# Substitutions in a minibinder against glutathione S-transferase theta-1-like

The target is glutathione S-transferase theta-1-like from Onthophagus taurus.

Target sequence: MSSTFKLYFDFMSPPSRGLLIILKMSKIPFEGVLIQLHKGQHLTEEYKNNISRFGKVPVLEEIETNFTLTESVAILRYLQREKGLLDDLYPANSQKQARVDEFLEWEHNNLRASCAMYFYFKSVMPRITASAPDPIFMNFYKNQMEESFDALEKLWIQDKPFITGNKLSAADIFAISDYYQARLTGYDGCKNRPKLTKWMKMVQKELGPYLDEVNQTVNKIIQKNPVTN

Starting binder sequence: DKKSKKKKKLIKKFLEMMSAFFGHDPFHEEFMKFLVEEAAEASGNNSFLDKFEKILDNDDDEDSKELFIDLLFGDDDD

Here is the predicted structure of the unmutated complex.
């Protein structure tokens, strides 16, 4: 039986990994379409004209209505609104859903953004320039990222098993996806953060084989890049 | 001059690819232009762009991915 959805993705994309987990755990039928970021397939005119004018992943395509939608959180909200299959991952209860939204708004501009900036200046620019990382800029962006991990532990998680309470939600899934992006540089956000470490173990247990599946490429890189912090 | 244009085009393509890896585009167009210019001037005669170009031309999906991982995360070339 053909899927009603296609998801255009790459395993190296944190929001792609998040949506893959959400779709699989919610048993929403879909076809995964790999877009090879390392070959620039997301930047071709064919991809931009037909799939994403922004040249990005992930993109959801609803086949029956010929509808494409970008932005992982917009896709999350569309799936709950249209399918109602996300249960506690994105609850229908208004106040519970508002708690997930509150975190997702913070996470986009804080944890995700700071992990991206750190990765860029730690791992990307030195490779292009064949130089050591600039210590001033690298330390500045490291501090921004560490403030986000501190806030995640101390302000969001606190003593709870999951970000919004006693049940796993999309908040946890997107947060762990961005944690792994920092980990690719050798930075372990859980080091010296015992409440975040406990949260990590809880989320890993709940996601089980779904996390292992989406992290295939991430795990190869981590094996080559040990923890350095 | 033609080498300089090709170099900047390859650097721009690489930086645009990395934006997708972040899941977030942290750069304005003007900052991207600045980074391309700075990287082009700083990269000199290193082998990074040659390796990247070969990865783009590689038709073997698994081999090209492993070469890319080595380019970005592997040991530095001497």
């Amino acid at each position: 039986m053909s899927s009603t959805f296609k998801l255009y993705f790459d395993f190296m994309s944190p929001p792609s990994r998040g949506l893959l987990i959400i779709l699989k755990m919610s048993k929403i039928p879909f076809e995964g379409v790999l877009i090879q970021l390392h070959k620039g397939q997301h930047l071709t005119e064919e991809y931009k004209n037909n799939i994403s004018r922004f040249g990005k992943v992930p993109v959801l395509e609803e086949i029956e209505t010929n509808f494409t939608l970008t932005e992982s959180v917009a896709i999350l909200r569309y799936l709950q609104r249209e399918k109602g299959l996300l249960d506690d991952l994105y609850p229908a209860n208004s106040q519970k859903q508002a708690r997930v939204d509150e975190f997702l708004e913070w996470e986009h501009n804080n944890l995700r953004a700071s992990c991206a900036m750190y990765f860029y200046f730690k791992s990307v620019m030195p490779r292009i320039t064949a130089s050591a990382p600039d210590p001033i800029f690298m330390n500045f962006y490291k501090n921004q990222m560490e403030e986000s991990f501190d806030a995640l532990e101390k302000l969001w998680i606190q003593d709870k098993p999951f970000i919004t309470g006693n049940k796993l939600s999309a908040a946890d899934i997107f947060a762990i996806s961005d944690y792994y992006q920092a980990r690719l540089t050798g930075y372990d956000g859980c080091k010296n953060r015992p409440k975040l470490t406990k949260w990590m173990k809880m989320v890993q247990k709940e996601l089980g084989p779904y996390l292992d599946e989406v992290n295939q490429t991430v795990n190869k890189i981590i094996q080559k890049n040990p923890v350095t912090n | 001059d033609k080498k300089s244009k090709k170099k900047k085009k390859l650097i721009k393509k690489f930086l645009e690819m990395m934006s997708a890896f972040f899941g977030h585009d942290p750069f304005h167009e003007e900052f991207m232009k600045f980074l391309v210019e700075e990287a082009a001037e700083a990269s000199g005669n290193n082998s990074f762009l040659d390796k990247f170009e070969k990865i783009l031309d590689n038709d073997d999906d698994e081999d090209s991915k492993e070469l890319f991982i080595d380019l970005l995360f592997g040991d530095d070339d001497d």

All structures here are computed, and every effect on binding is a prediction rather than a measurement.

## Phe14 to Met, Asp70 to Ala and Leu71 to Arg

These binder substitutions are expected to hurt badly relative to the starting design, which is kept. In the first helix, Phe14 originally rests against the target's Val124 and Ile128. In the fourth, Asp70 forms a salt bridge with target Lys224, and Leu71 grazes target Arg127. Alanine cannot make that bridge, and arginine may repel Arg127, but the variant cannot be placed reliably enough to check.

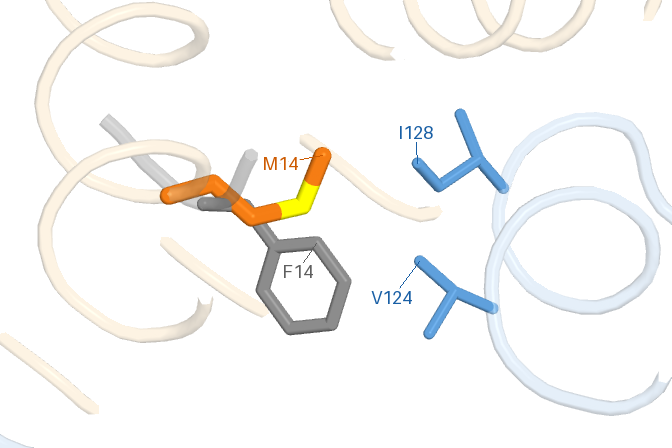
Phe14 to Met laid onto the earlier pose near target Val124 and Ile128, with the old side chain gray, the new one orange and target residues blue. These views use one predicted model apiece and draw its polar contacts as dashes; the text counts only contacts that most of the models share.

## Leu35 to Lys, Leu72 to Tyr and Gly74 to Glu

This design is also expected to hurt severely and is dropped. Leu35, in the second helix, originally brushes the target's Tyr120 and Met125. Leu72 meets target Val124, and both it and loop residue Gly74 hydrogen-bond to target Arg127 through the backbone. Larger side chains might disturb this arrangement, though the variant's position is too uncertain to tell.

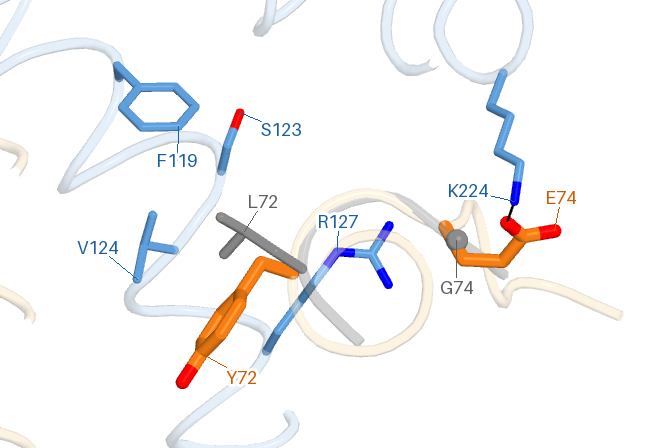
Leu72 to Tyr and Gly74 to Glu, with target Phe119, Val124 and Arg127.

## Phe21 to Tyr and Glu62 to Leu

Little change in binding is expected, so the starting design stays. In the first helix, Tyr21 keeps phenylalanine's contact with the target's Met12 but loses Leu37 and a backbone hydrogen bond to Gln181. In the fourth, Leu62 gives up the salt bridge to target Lys220. These interactions appear dispensable here.

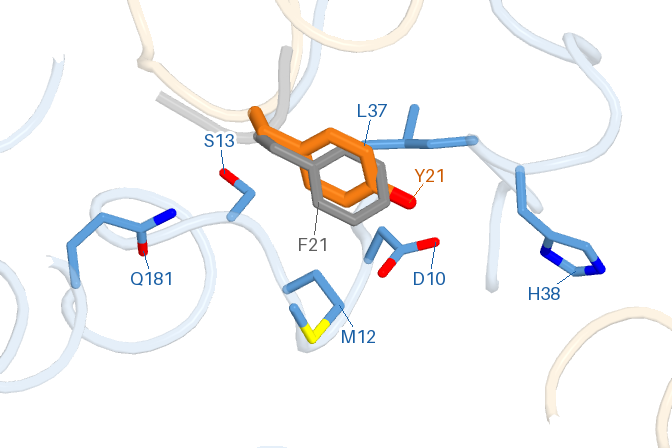
Phe21 to Tyr, with target Met12, Leu37 and Gln181.

## Ala20 to Glu and Ser43 to Gly

This pair is expected to help, and it becomes the best design so far. Ala20, in the first helix, sits against the target's Leu37 and His42. Glutamate keeps both contacts and reaches further, adding a salt bridge to Lys56 and a hydrogen bond to the backbone of Val57.

Loop position 43 only skims the target before and after, while target Tyr120 exchanges contacts with binder Leu15 and Phe22 for ones with Met18 and Ser19. The well-matched charge of Glu20 is the likeliest benefit, although it is not tested alone.

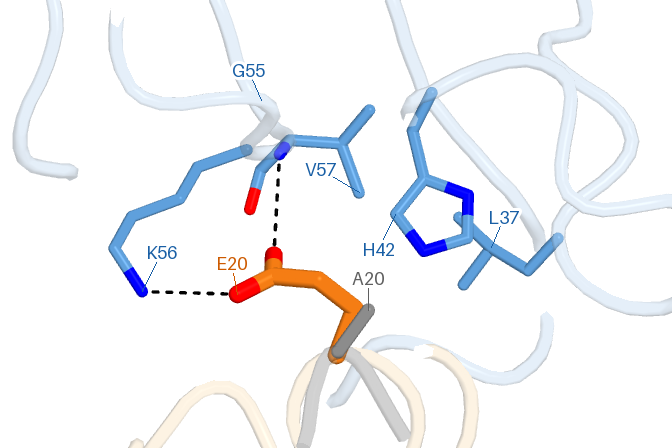
Ala20 to Glu, with target Leu37, His42, Lys56 and Val57.

## Met17 to Leu, Met18 to Ile and Ser64 to Gly

Together these are expected to hurt, and none is kept. In the first helix, Met17 spans the target's His38, Lys39, Gly40 and His42, whereas leucine reaches only Gly40. Ile18 keeps target Phe119 but loses Tyr120 and Val124. In the fourth helix, glycine removes Ser64's hydrogen bond to target His38. The thinner coverage around His38 may be part of the cost.

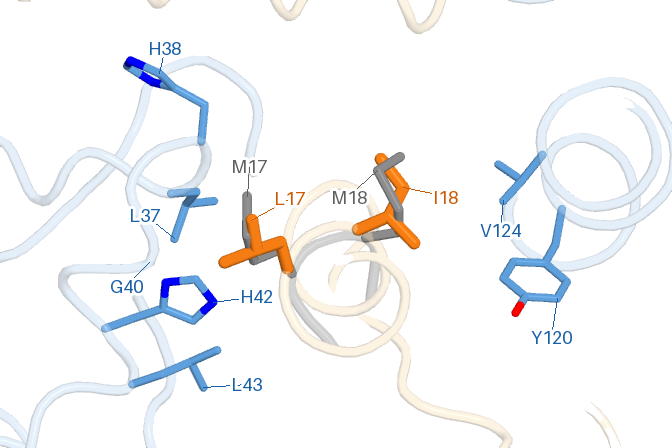
Met17 to Leu and Met18 to Ile, with target His38, Gly40, His42, Tyr120 and Val124.

## Met17 to Ile, Met18 to Val and Phe27 to Leu

This combination is expected to help and is carried forward with Glu20 and Gly43. Unlike leucine, Ile17 holds on to the target's His38, Gly40 and His42. Val18 retains target Phe119 and Val124, though it loses Tyr120. In the following loop, Leu27 meets target Met117 instead of Tyr120.

Binder Glu16 also picks up target Leu43, and binder Phe73 picks up target Met12. Compact, branched side chains may let the helix seat better, but no one substitution can be credited.

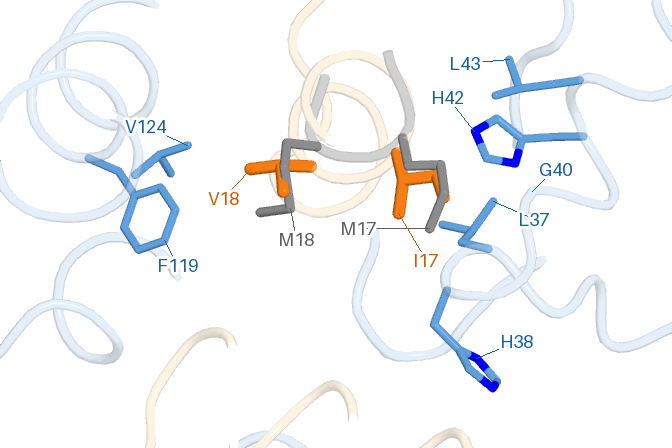
Met17 to Ile and Met18 to Val, with target His38, Gly40, His42, Phe119 and Val124.

## Ile11 to Thr, Ala42 to Leu and Asn58 to Ser

The best design so far stands, as this set is expected to hurt. In the first helix, the smaller, more polar Thr11 nearly loses isoleucine's contact with the target's Ile128. In the loops, Leu42 loses alanine's contact with target Thr129, while Ser58 preserves the backbone hydrogen bond to target Lys39. A looser fit around Ile128 and Thr129 is a possible cause.

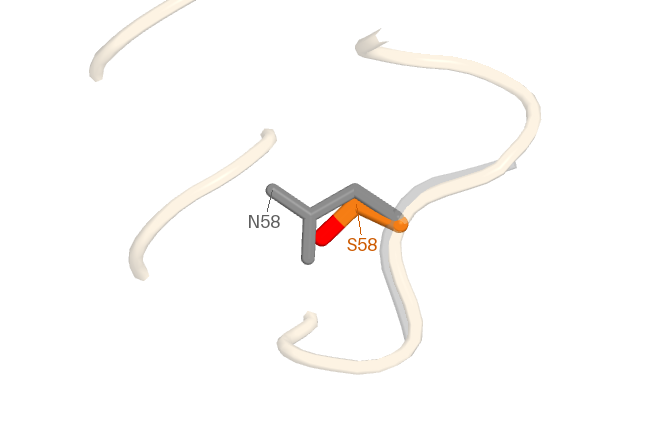
Asn58 to Ser, with no target residue close enough to draw.

## Pro26 to Leu and Phe73 to Lys

These two are expected to hurt and are set aside. Loop residue Leu26 keeps proline's contact with the target's Tyr120 and adds Met117. The larger change is in the fourth helix, where Phe73 lies among target Met12, Phe119, Leu184 and Ile221. Lysine leaves that group, touching Lys224 and making a backbone hydrogen bond to Arg127. A charged side chain is probably a poor replacement in such a hydrophobic site.

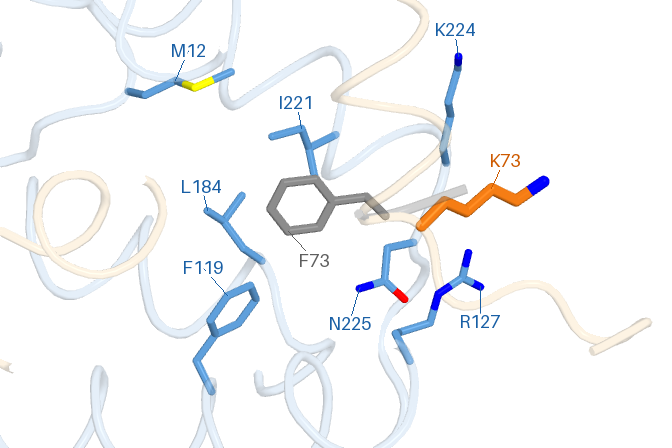
Phe73 to Lys, with target Met12, Phe119, Leu184, Ile221 and Lys224.

## Phe14 to Tyr, Glu62 to Leu and Glu66 to Ile

This design is expected to hurt greatly and is discarded. Beforehand, Phe14 leans on the target's Ile128, and neither fourth-helix glutamate has a lasting target contact. Tyrosine would put a hydroxyl near a hydrophobic partner, and the other substitutions remove negative charge. With no dependable model of the complex, the cause remains open.

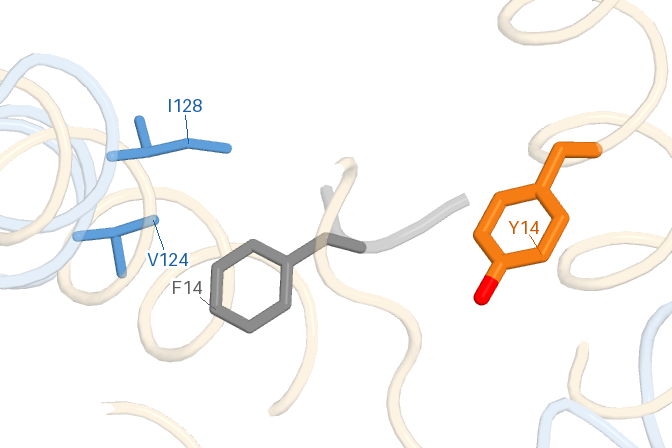
Phe14 to Tyr laid onto the earlier pose, with target Val124 and Ile128.

## Ile17 to Thr and Ser64 to Thr

The two threonines are expected to hurt, so neither stays. Thr17 still meets the target's His38 and His42 but no longer Gly40, while Thr64 preserves serine's hydrogen bond to His38. Threonine branches like isoleucine but is shorter and more polar, which suggests that position 17 benefits from nonpolar reach as well as shape.

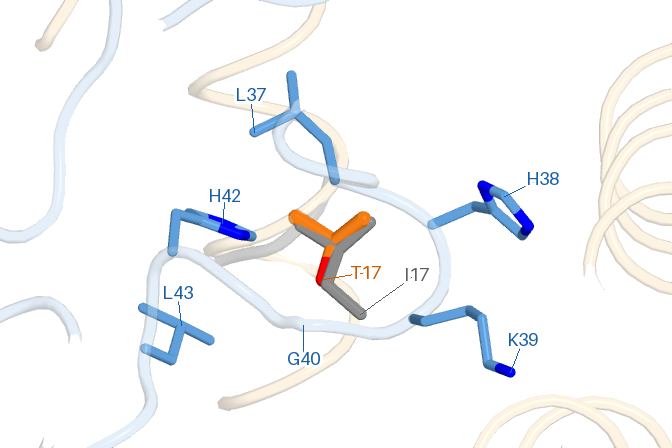
Ile17 to Thr, with target His38, Gly40 and His42.

## Ile11 to Val and Phe22 to Tyr

This first-helix pair is expected to hurt and is not adopted. The shorter Val11 only grazes the target's Ile128, and binder Asn45 loses its hydrogen bond to that residue's backbone. Tyr22 keeps phenylalanine's contacts with target Ala116, Phe119 and Gln181, adding Cys115 and a hydrogen bond to the Gln181 backbone. Extra contacts here do not ensure a better design, perhaps because the larger side chain shifts the helix.

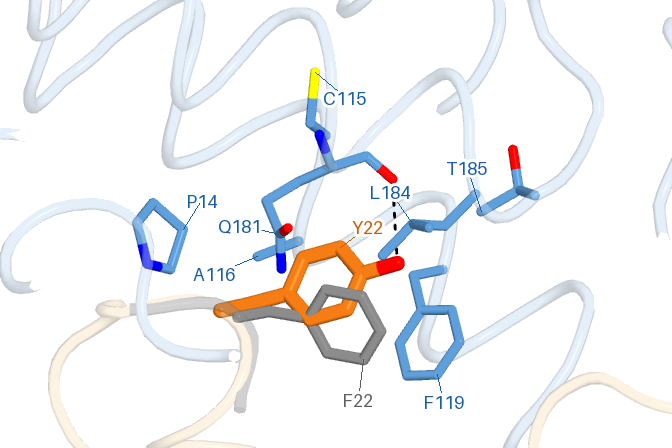
Phe22 to Tyr, with target Cys115, Ala116, Phe119 and Gln181.

## Ser19 to Ile and Leu72 to Val

These substitutions are expected to make little difference, and the best design so far is retained. In the first helix, Ile19 loses serine's backbone hydrogen bond to the target's Tyr120 and only brushes that residue. Val72 keeps both leucine's contact with target Phe119 and the backbone hydrogen bond to Arg127, so a smaller hydrophobic residue seems adequate there.

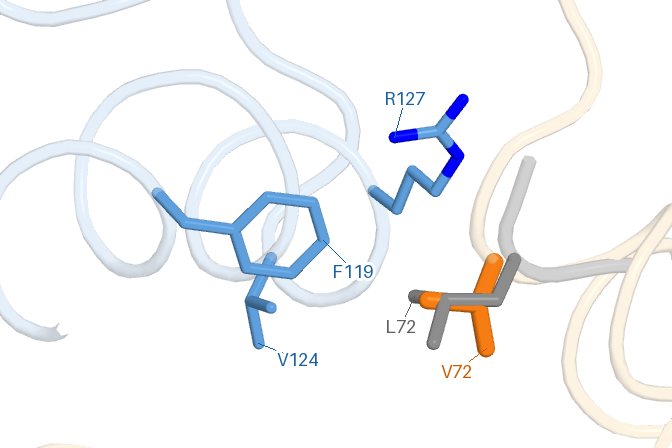
Leu72 to Val, with target Phe119, Val124 and Arg127.

## Ile11 to Val, Asn45 to Trp and Asp70 to Glu

This trio is expected to hurt and is left behind. Val11 maintains contact with the target's Ile128 this time. In the third helix, Asn45 touches Ile128 and hydrogen-bonds to its backbone, but bulky tryptophan does neither. Glu70 keeps aspartate's charge yet loses the salt bridge to target Lys224. Both polar interactions may depend on a short side chain.

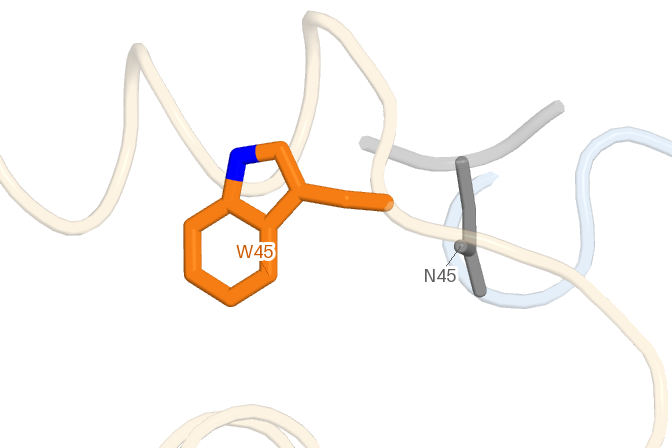
Asn45 to Trp, with the old binder laid onto the new pose and no target residue close enough to draw.

## Gly44 to Ala, Leu71 to Tyr and Phe73 to Ser

This design is expected to hurt a great deal and is rejected. Before the change, loop residue Gly44 skims the target's Ala130, and Leu71 makes a backbone hydrogen bond to target Arg127. Serine is too small and polar to replace Phe73 among target Met12, Phe119, Leu184 and Ile221. That is a plausible cause, but the variant's placement is too doubtful to confirm it.

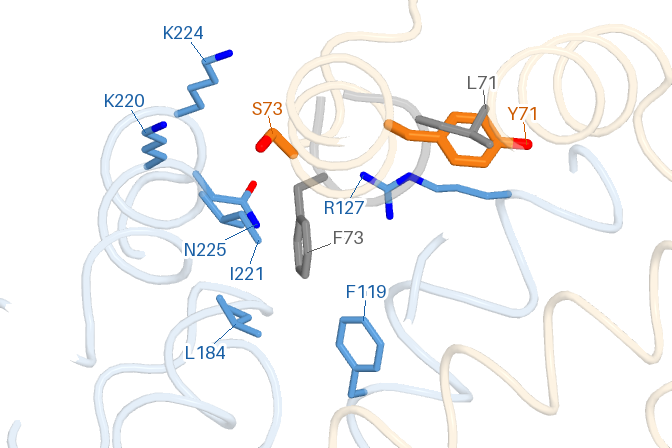
Phe73 to Ser and Leu71 to Tyr, with target Phe119, Arg127, Leu184 and Ile221.

## Ser19 to Ile, Phe21 to Ile and Phe22 to Gly

These first-helix substitutions are expected to help, giving a new best design so far. Ile19 keeps the backbone hydrogen bond to the target's Tyr120. Ile21 retains target Met12 and Leu37, gains Phe119, and gives up His38 and the hydrogen bond to Gln181. Gly22 only skirts target Ala116, Phe119 and Gln181, which its ring used to cover.

Binder Ile17 now reaches target Leu37, and binder His24 gains a backbone hydrogen bond to target Tyr120. Removing two rings may let the helix settle more comfortably. Ile19 appeared earlier in a neutral design, which hints that positions 21 and 22 matter more.

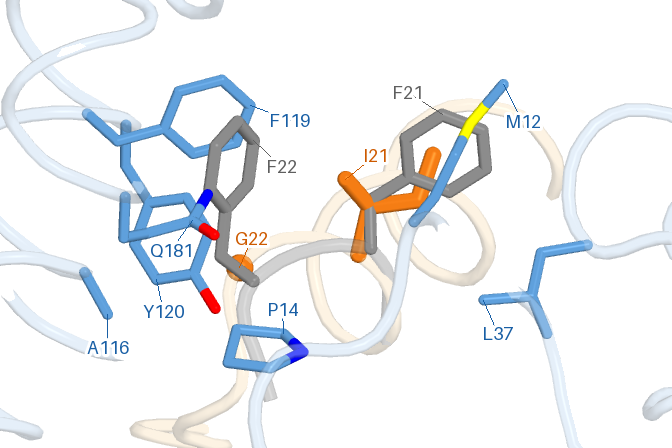
Phe21 to Ile and Phe22 to Gly, with target Met12, Leu37, Ala116, Phe119 and Gln181.

## Gly22 to Ala, His24 to Tyr and Glu66 to Asp

This set is expected to hurt, so it is not kept. Ala22 makes firmer contact than glycine with the target's Ala116, Phe119 and Tyr120. Loop residue Tyr24 adds target His108 and Arg112 to histidine's contacts, and Asp66 preserves a salt bridge to target Lys220. However, binder Ile19 loses its hydrogen bond to Tyr120, and binder Ile21 loses Phe119. Added bulk may push these neighbors out of position.

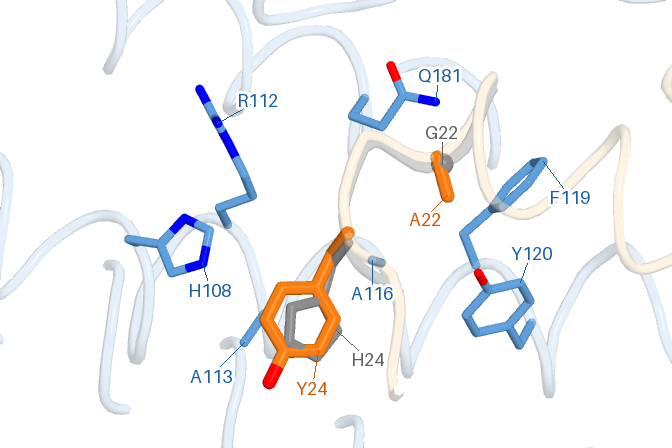
His24 to Tyr and Gly22 to Ala, with target His108, Arg112, Ala116, Phe119 and Tyr120.

## Lys65 to Tyr, Ile69 to Val and Leu72 to Ala

These fourth-helix substitutions are expected to hurt and are also dropped. Tyr65 keeps lysine's contacts with the target's Met12 and His38 and adds a hydrogen bond to Thr217. Val69 keeps target Ile221 but loses Lys224, while Ala72 loses target Phe119 and Val124. Valine was tolerated at position 72, so alanine may simply be too small.

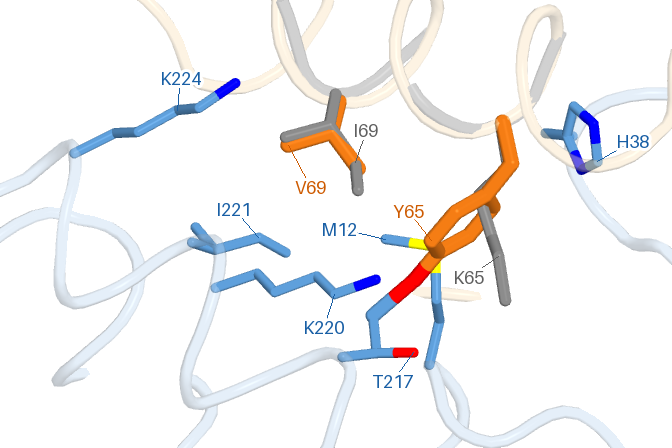
Lys65 to Tyr and Ile69 to Val, with target Met12, His38, Thr217, Ile221 and Lys224.

## The final design

The best design overall carries Ile17, Val18, Ile19, Glu20, Ile21, Gly22, Leu27 and Gly43. It is predicted to bind far better than the starting design, with a confidently modelled interface.

Final binder sequence: DKKSKKKKKLIKKFLEIVIEIGGHDPLHEEFMKFLVEEAAEAGGNNSFLDKFEKILDNDDDEDSKELFIDLLFGDDDD

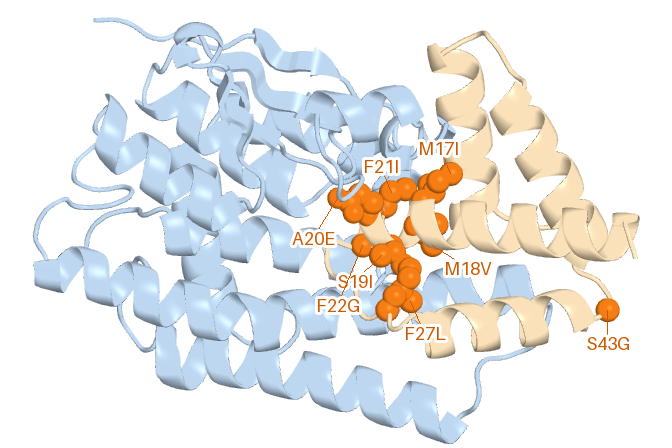
The final complex, with the target pale blue, the binder pale orange and side chains that differ from the start as orange spheres.

## What this target wants from a binder

Along the binder's first helix, the predictions favor compact hydrophobic residues: Ile17 against the target's Leu37, His38, Gly40 and His42, Val18 against Val124, and Ile21 against Met12, Leu37 and Phe119. They also favor Glu20 facing target Lys56 and the Val57 backbone, and glycine at position 22.

In the fourth helix, the favored designs keep Phe73 in the hydrophobic site formed by target Phe119, Leu184 and Ile221, supported by Ile69 and a leucine or valine at position 72. Ser64 bonds to target His38, Asp70 pairs with target Lys224, and the backbone around positions 71 to 74 engages target Arg127. Elsewhere, binder Phe14 and Asn45 hold target Ile128.

The predictions argue against polar replacements for binder Ile17 or Phe73, added bulk at positions 22, 24 and 45, and alanine at 72. Both designs that alter Phe14 fare very poorly. Because the substitutions come in groups, these preferences are inferences, but they suggest that a side chain's fit matters more than how much of the target it touches.